# Mutating an antibody Fv against Cas2

An arginine on a helix of Cas2, a bacterial CRISPR-associated endoribonuclease, is met by both chains of the antibody Fv studied here. The site also includes a tryptophan and a phenylalanine, bordered by aliphatic and charged residues. All structures and binding effects described here are predicted by computation; none is measured.

Target sequence: MSMTLAVTRNVSPRIRGFLASSMLELAPGVYSAPRLSPAVRDRIWTVLQDWFKAEQEASVVMVWQDANMPGGQSVKTLGLPPVELVELDGLIVTRHP

Starting Fv: VH: QVQLQESGPGLVKPSETLSLTCTVSGFFDDNAIYHWVRQAPGKGLEWLGVILLIDGTNYNTPFTSRLTISVDTSKNQFSLKLSSVTAADTAVYYCAREKTEYLLHWGQGTLVTVSS VL: EIVLTQSPDFQSVTPKEKVTITCRASQSIGRHLHWYQQKPDQSPKLLIKHATTLQSGIPSRFSGSGSGTDFTLTINSLEAEDAATYYCQQSDDLLDTFGQGTKLEIK

Computed backbone of the complex, before any changes:
Amino acid sequence: MSMTLAVTRNVSPRIRGFLASSMLELAPGVYSAPRLSPAVRDRIWTVLQDWFKAEQEASVVMVWQDANMPGGQSVKTLGLPPVELVELDGLIVTRHP
Amino acid sequence: QVQLQESGPGLVKPSETLSLTCTVSGFFDDNAIYHWVRQAPGKGLEWLGVILLIDGTNYNTPFTSRLTISVDTSKNQFSLKLSSVTAADTAVYYCAREKTEYLLHWGQGTLVTVSS
Amino acid sequence: EIVLTQSPDFQSVTPKEKVTITCRASQSIGRHLHWYQQKPDQSPKLLIKHATTLQSGIPSRFSGSGSGTDFTLTINSLEAEDAATYYCQQSDDLLDTFGQGTKLEIK
């Protein structure tokens, strides 16, 4: 189990209510769970991917610890603006289109 | 190919608990989202609540004190319990499966009559 | 609570004519609105999802439009089989609601 952080922007009340039921809202649109299993995290992400088809100008970034990834973390994103995550010298950095 | 079927008693006495089960045949996965909706005779559709397999439930505000929705994933079933029923709870009860916020798969509906 | 108000409640219509049904939300719901058809003694059937997207298998004479608070379901060239009650449903939050319904009958 690992700490998971989710940061949202302009998401519907449906998405905010869903995240708040599974994670602690630290600030408007910012959610954390200190011990979220990979199975529960993956289920949350699957629901978000499905519901995001109906969102407009919204975004979600989910980050968690992952020792198998460069920089020790995994990141998943939905929505705008799109960014590209690339590995450079053992670090994950962003590339803006 | 997903099919839903409601089951339970068609007659319930006032003040007792209405109890229904929805059996889901076909594929039943972890991201499935299930709803209960009812329709009083000659009236419109009334949303009752939703259950998320990883989380919990949200109920329509007038029902928060009387309604329980639960799931048994080992049996591919989810259930409705509505306590303290009156004649106003007489309706056809539908279970439904959500896809991307809309209710794509519906059961046939089952009429429950609340009468002495 | 988000209230959906449909108009009209009832309409008697002639085949081949265009029919327009409206749904008004009490607050902005973006495109989180869906349309259903219910024939007598049948379960509701999804017609339009996310305000404007036609569901697979639904005839192209059905279309949806709108966003925010005002939404429209249109049936171009009505057919006799379209006699039914039509409902809008919002899903902007986890407390879904339905409109009161619009019944269409054939003259």

Numbering runs sequentially along each chain. Antibody residues are marked heavy or light, and unmarked residues belong to Cas2.

In the starting model the arginine, Arg14, forms salt bridges with heavy Glu98 and light Asp96 and hydrogen-bonds to the backbone of CDR-L3, the light chain's third binding loop. Both chains contact Trp51, while CDR-H2 covers Phe18. Each mutant is made from and compared with the reference, the best design so far, which is initially the starting Fv.

1. Light Asp96Trp ranks far lower than the reference. The mutation replaces a CDR-L3 carboxylate paired with Arg14 by a large neutral ring, and the complex can no longer be modelled reliably. Lost charge pairing, added bulk or both may be responsible.

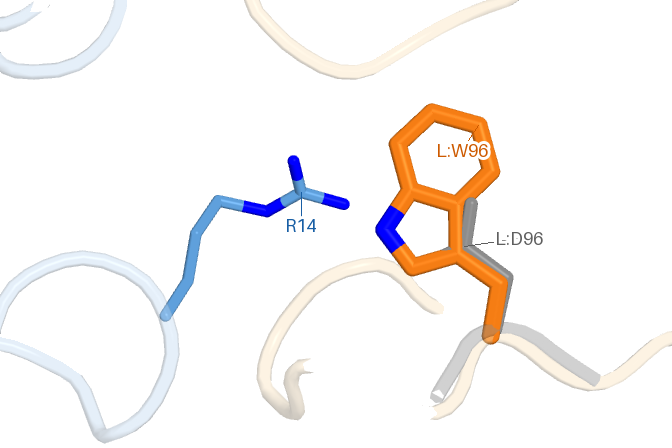
Light Asp96Trp laid onto the reference pose near Arg14, with the old side chain gray, the new one orange and the target blue. Only one of the repeated predictions is pictured each time, with dashes for its possible hydrogen bonds; some don't hold up in repeat predictions, and the text doesn't count them.

2. With heavy Leu53Pro + light Gly30Arg, the modelled interface improves, and this mutant becomes the reference. In CDR-H2, heavy Leu53 has no consistent partner, whereas the compact, nonpolar proline rests against Phe18, Val47 and Trp51. Light position 30, in CDR-L1, merely trades a glancing contact with Gln56 for one with Pro13. The Fv shifts, gaining CDR-H1 hydrogen bonds to Arg43 and losing that between heavy Glu98 and Trp51. Either mutation could contribute to the gain.

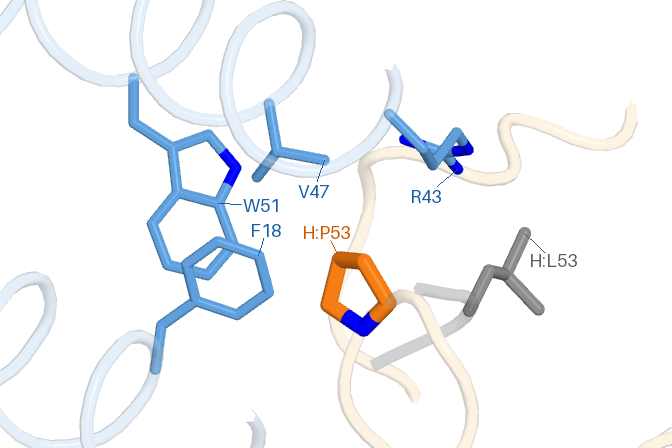
Heavy Leu53Pro with Phe18, Arg43, Val47 and Trp51, the old binder laid onto the new pose.

3. Heavy Asn31Trp + light Asp93Leu is predicted to destabilize the complex severely. Heavy Asn31, in CDR-H1, hydrogen-bonds to Arg43 and Asp50 and lies against Val47, while light Asp93, in CDR-L3, only grazes Pro13. No dependable binding mode remains. An indole probably cannot reproduce the small amide's bonds, although its effect is not isolated.

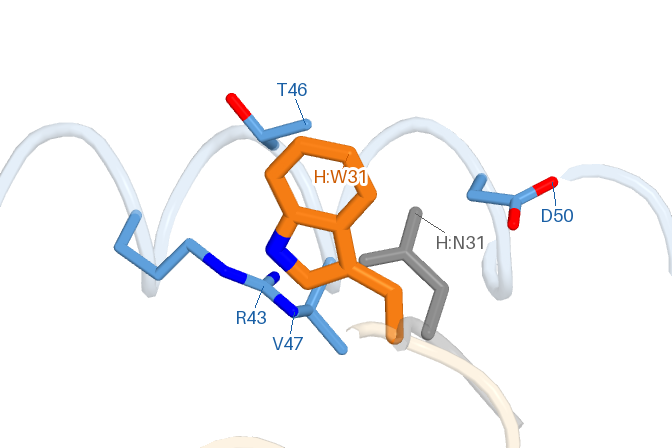
Heavy Asn31Trp laid onto the reference pose near Arg43, Thr46, Val47 and Asp50.

4. For heavy Asn31Asp + light Leu94Trp, predicted affinity falls steeply. Aspartate keeps the shape of heavy Asn31 but loses its side-chain hydrogen-bond donor and would put negative charge beside Asp50. Tryptophan may crowd the spot where light Leu94, in CDR-L3, meets Arg14 and Gly17. The mutant's placement is too uncertain to check either explanation.

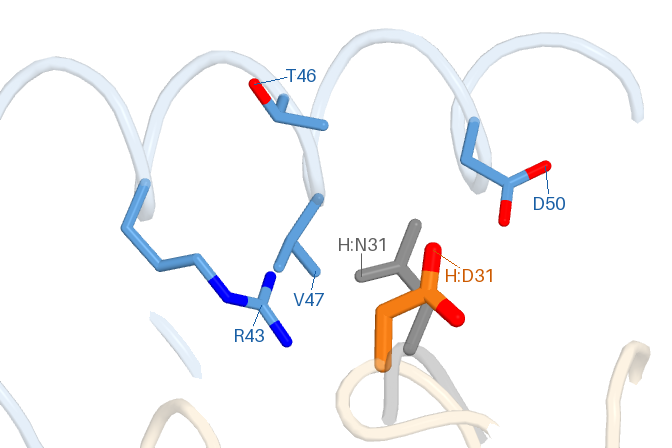
Heavy Asn31Asp laid onto the reference pose near Arg43, Thr46, Val47 and Asp50.

5. Heavy Thr100Glu ranks higher and is carried forward. In the current reference this CDR-H3 threonine makes no lasting contact. Glutamate lies along Asp50 and Lys53 and makes a backbone hydrogen bond to Asp50, despite their like charges. The Fv shifts again: heavy Leu52 settles against Phe18 and Trp51, while heavy Asn31 exchanges its Val47, Asp50 and Trp51 contacts for packing with Thr46. The new contacts apparently outweigh the repulsion.

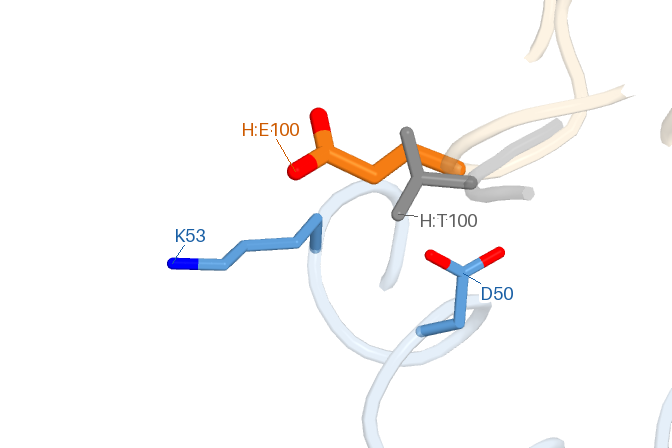
Heavy Thr100Glu with Asp50 and Lys53, the old binder laid onto the new pose.

6. With light His50Phe + light Asp92Ile, the modelled interface deteriorates sharply. Light His50, in CDR-L2, rests on Lys53 and Ala54, but phenylalanine only brushes Ala54. In CDR-L3, isoleucine keeps the backbone bond to Arg14 yet loses Pro13. Heavy Glu101 also parts from Trp51 and Ala54, so greater hydrophobicity here comes with less packing.

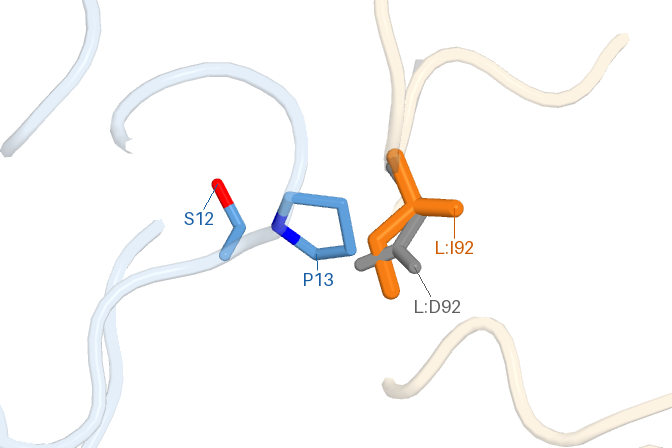
Light Asp92Ile beside Ser12 and Pro13.

7. Heavy Ile33Tyr + light Leu94Tyr ranks far lower. Heavy Ile33, in CDR-H1, contacts Val47 and Trp51, and light Leu94 contacts Arg14, Phe18 and Trp51. With both replaced, no convincing complex emerges. The space around Trp51 may be too tight for larger, rigid rings with polar tips.

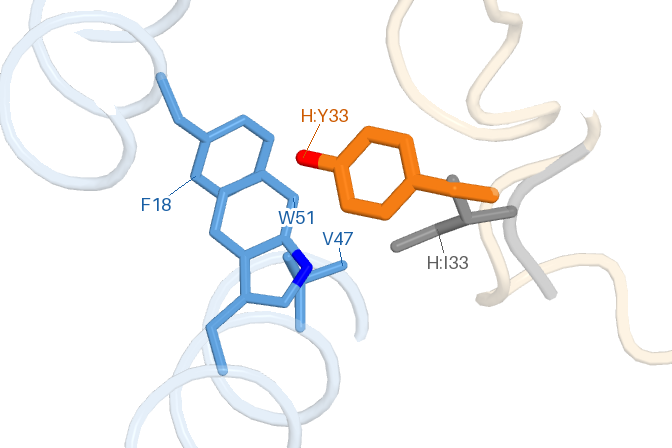
Heavy Ile33Tyr laid onto the reference pose near Phe18, Val47 and Trp51.

8. Heavy Ile33Leu + heavy Glu101Leu is predicted to destabilize the complex. Leucine at heavy 33 keeps Trp51 but loses Val47, and heavy Leu52 comes away from Phe18 and Trp51. In CDR-H3, leucine at heavy 101 retains contact with Arg14, Trp51 and Ala54 while removing a negative charge near Glu55. Any electrostatic relief seems too small to offset the lost packing.

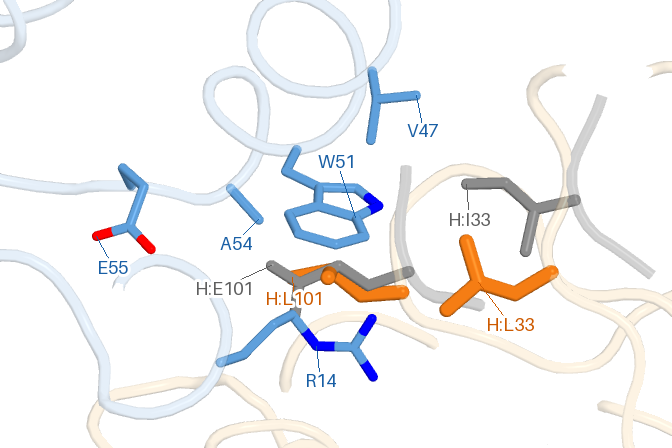
Heavy Ile33Leu + heavy Glu101Leu with Arg14, Val47, Trp51, Ala54 and Glu55.

9. For heavy Ile33Arg + heavy Pro53Gln, predicted affinity falls greatly. Both original residues touch Val47, and the isoleucine also reaches Trp51. The mutant cannot be positioned with confidence, plausibly because burying charged and polar groups against this nonpolar patch strips their water without supplying partners.

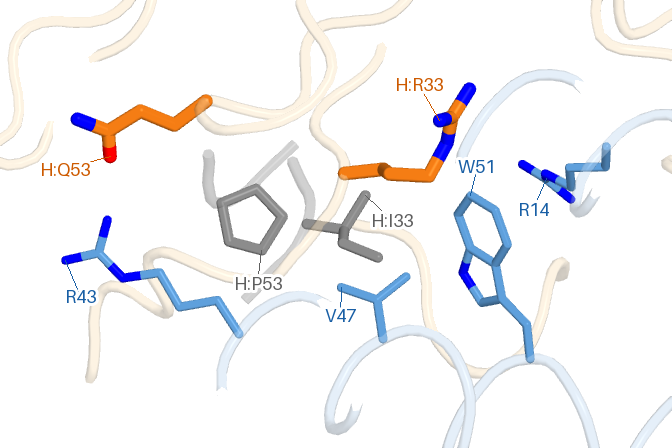
Heavy Ile33Arg + heavy Pro53Gln with Arg14, Arg43, Val47 and Trp51.

10. Heavy Glu101Arg ranks much lower. The glutamate sits near Glu55, so reversing its charge might look helpful, but it also lies against Arg14, Trp51 and Ala54. A longer, positive side chain could repel Arg14 or crowd this region, though there is no trustworthy model of the mutant to show it.

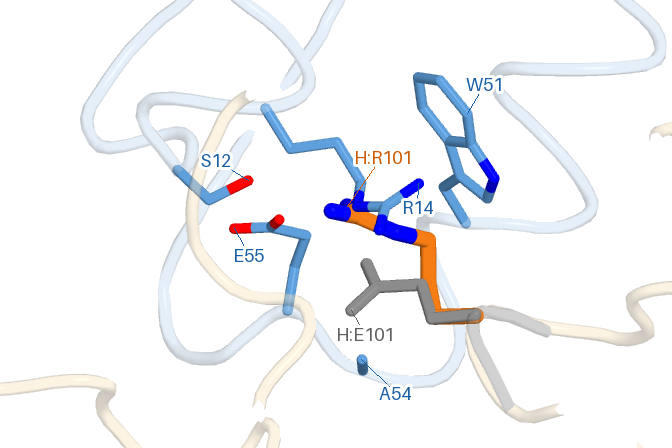
Heavy Glu101Arg laid onto the reference pose near Ser12, Arg14, Trp51, Ala54 and Glu55.

11. Heavy Pro53Trp + light Asp96Trp is predicted to destabilize the complex greatly. Large rings replace both the proline against Val47 and the aspartate paired with Arg14, leaving the binding mode unresolved. The light mutation is damaging alone in mutant 1, so this result says little about tryptophan at heavy 53.

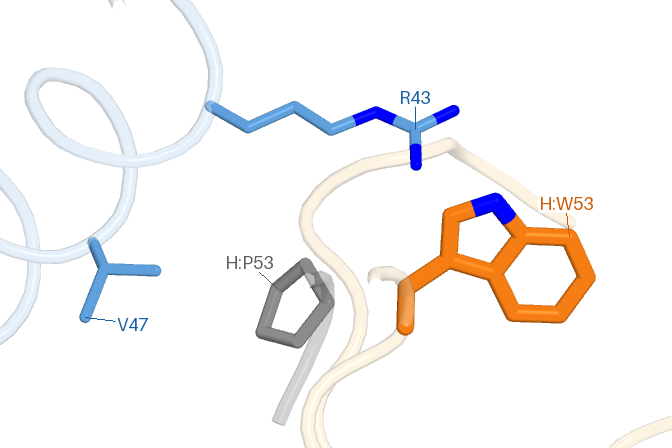
Heavy Pro53Trp laid onto the reference pose near Arg43 and Val47.

12. Heavy Glu100His leaves predicted affinity about level, and the reference keeps glutamate. Histidine preserves the backbone bond to Asp50 and the packing with Asp50 and Lys53, removes the like-charge pairing and adds hydrogen bonds to Asp50. The contacts do not explain why this brings no gain; perhaps the shared interactions matter most.

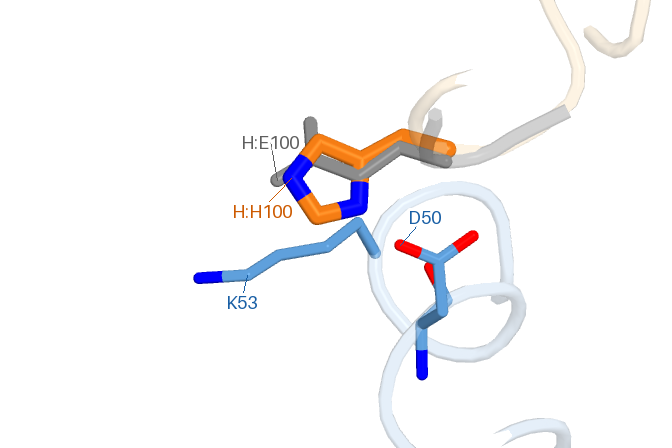
Heavy Glu100His beside Asp50 and Lys53.

13. With heavy Ile54Tyr + light Asp93Tyr, the modelled interface deteriorates greatly. Heavy Ile54, in CDR-H2, fits against Phe18, Arg43 and Ile44; tyrosine loses Ile44, perhaps because a flat ring suits the site poorly. The light tyrosine gains packing with Pro13, but elsewhere heavy Glu100 loses packing with Asp50, light His50 leaves Lys53, and light Arg31 loses its hydrogen bond to the Ala54 backbone.

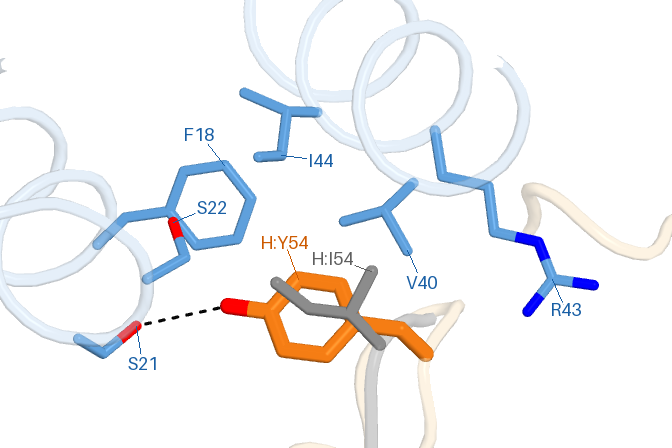
Heavy Ile54Tyr among Phe18, Ser21, Ser22, Val40, Arg43 and Ile44.

14. Heavy Leu52Val ranks far lower. This CDR-H2 leucine spans Phe18 and Trp51, and its replacement alone leaves no reliable docking arrangement. Valine is also nonpolar, but it is shorter and branches nearer the backbone, so it probably cannot bridge the rings.

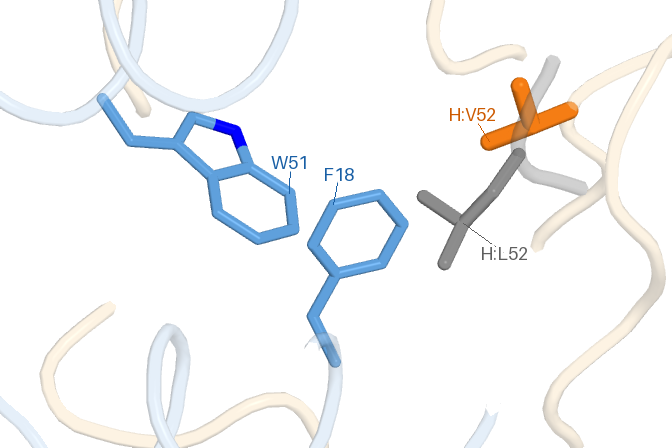
Heavy Leu52Val laid onto the reference pose near Phe18 and Trp51.

15. For heavy Ile33Leu + light Arg30Lys, predicted affinity falls. In the current reference, light Arg30 hydrogen-bonds to the side chain and backbone of Asn10 and forms a salt bridge with Glu55. Lysine sustains none of this, suggesting that the forked guanidinium group offers more than charge. The Fv shifts, and leucine at heavy 33 again loses Val47, so the cost cannot be assigned to one mutation.

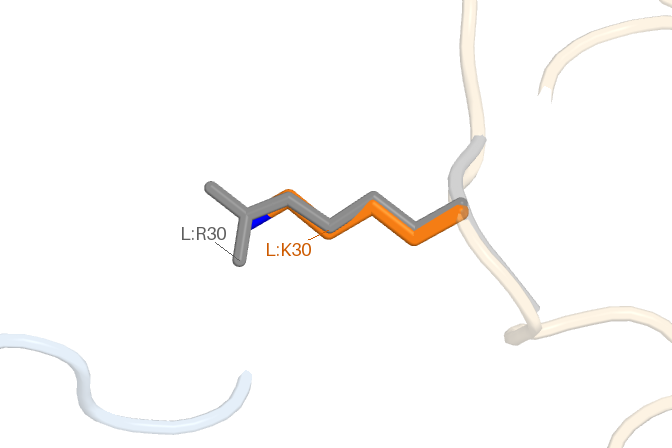
Light Arg30Lys, the old binder laid onto the new pose, with no target residue close enough to draw.

16. Light Ser91Asn + light Asp96Glu is predicted to destabilize the complex strongly. Both CDR-L3 positions disengage from Arg14, giving up a backbone hydrogen bond and a salt bridge respectively. Heavy Glu101 also loses Arg14, and light Leu94 loses Trp51. Since charge is conserved, the longer side chains probably upset a precise geometry.

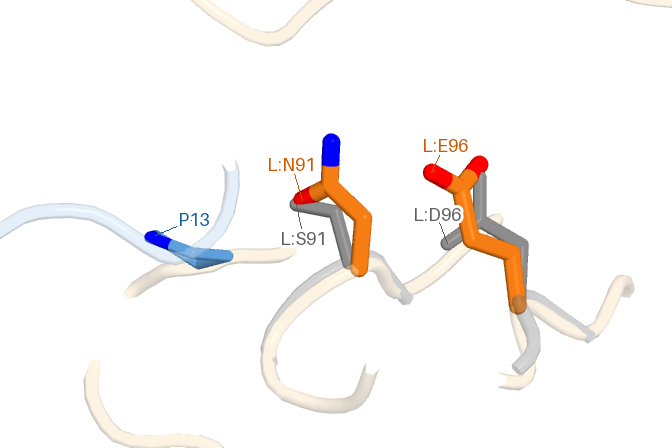
Light Ser91Asn + light Asp96Glu near Pro13, the old binder laid onto the new pose.

17. With heavy Asp30Arg + heavy Ile54Leu, predicted affinity rises, and both mutations enter the reference. In CDR-H1, heavy Asp30 only skims Arg43, whereas arginine makes a backbone hydrogen bond to it despite their like charges. Leucine at heavy 54 keeps Arg43 and Ile44 and exchanges Phe18 for Val40. The gain may reflect the new bond, a better aliphatic fit or both.

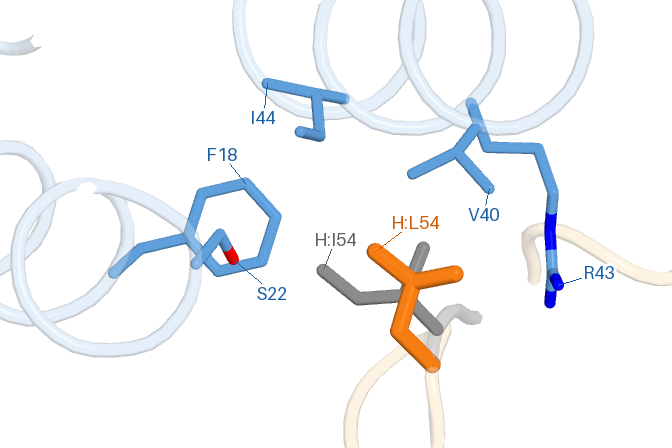
Heavy Ile54Leu among Phe18, Ser22, Val40, Arg43 and Ile44.

Mutant 17 is the best design overall. It carries heavy Asp30Arg + heavy Leu53Pro + heavy Ile54Leu + heavy Thr100Glu + light Gly30Arg, ranks far higher than the starting Fv and has a confidently predicted interface.

Final Fv: VH: QVQLQESGPGLVKPSETLSLTCTVSGFFDRNAIYHWVRQAPGKGLEWLGVILPLDGTNYNTPFTSRLTISVDTSKNQFSLKLSSVTAADTAVYYCAREKEEYLLHWGQGTLVTVSS VL: EIVLTQSPDFQSVTPKEKVTITCRASQSIRRHLHWYQQKPDQSPKLLIKHATTLQSGIPSRFSGSGSGTDFTLTINSLEAEDAATYYCQQSDDLLDTFGQGTKLEIK

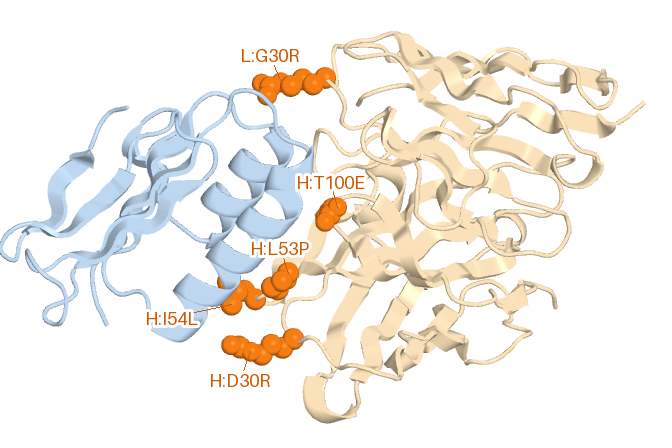
The final complex, with Cas2 pale blue, the Fv pale orange and side chains that differ from the start as orange spheres.

Against Cas2, the predictions favor a closely fitted acidic setting for Arg14: salt bridges from light Asp96 and heavy Glu98, backbone hydrogen bonds from light Ser91 and light Asp92, and heavy Glu101 alongside. For the nonpolar surface of Phe18, Val40, Ile44, Val47 and Trp51, they favor aliphatic side chains of particular shape, namely heavy Ile33, heavy Leu52, heavy Pro53, heavy Leu54 and light Leu94.

Around this core, the models favor polar partners. Light Arg30 reaches Asn10 and Glu55, light His50 meets Lys53 and Ala54, and heavy Arg30 and heavy Asn31 hydrogen-bond to Arg43. Glutamate and histidine serve about equally at heavy 100, against Asp50 and Lys53.

The clearest predicted liabilities, each tested alone, are tryptophan at light 96, arginine at heavy 101 and valine at heavy 52. Paired mutations also argue against aromatic or polar replacements in the aliphatic core and against altering heavy Asn31. Like charges appear tolerable beside Arg43 and Asp50, whereas around Arg14 and Trp51 even conservative substitutions can lower predicted affinity.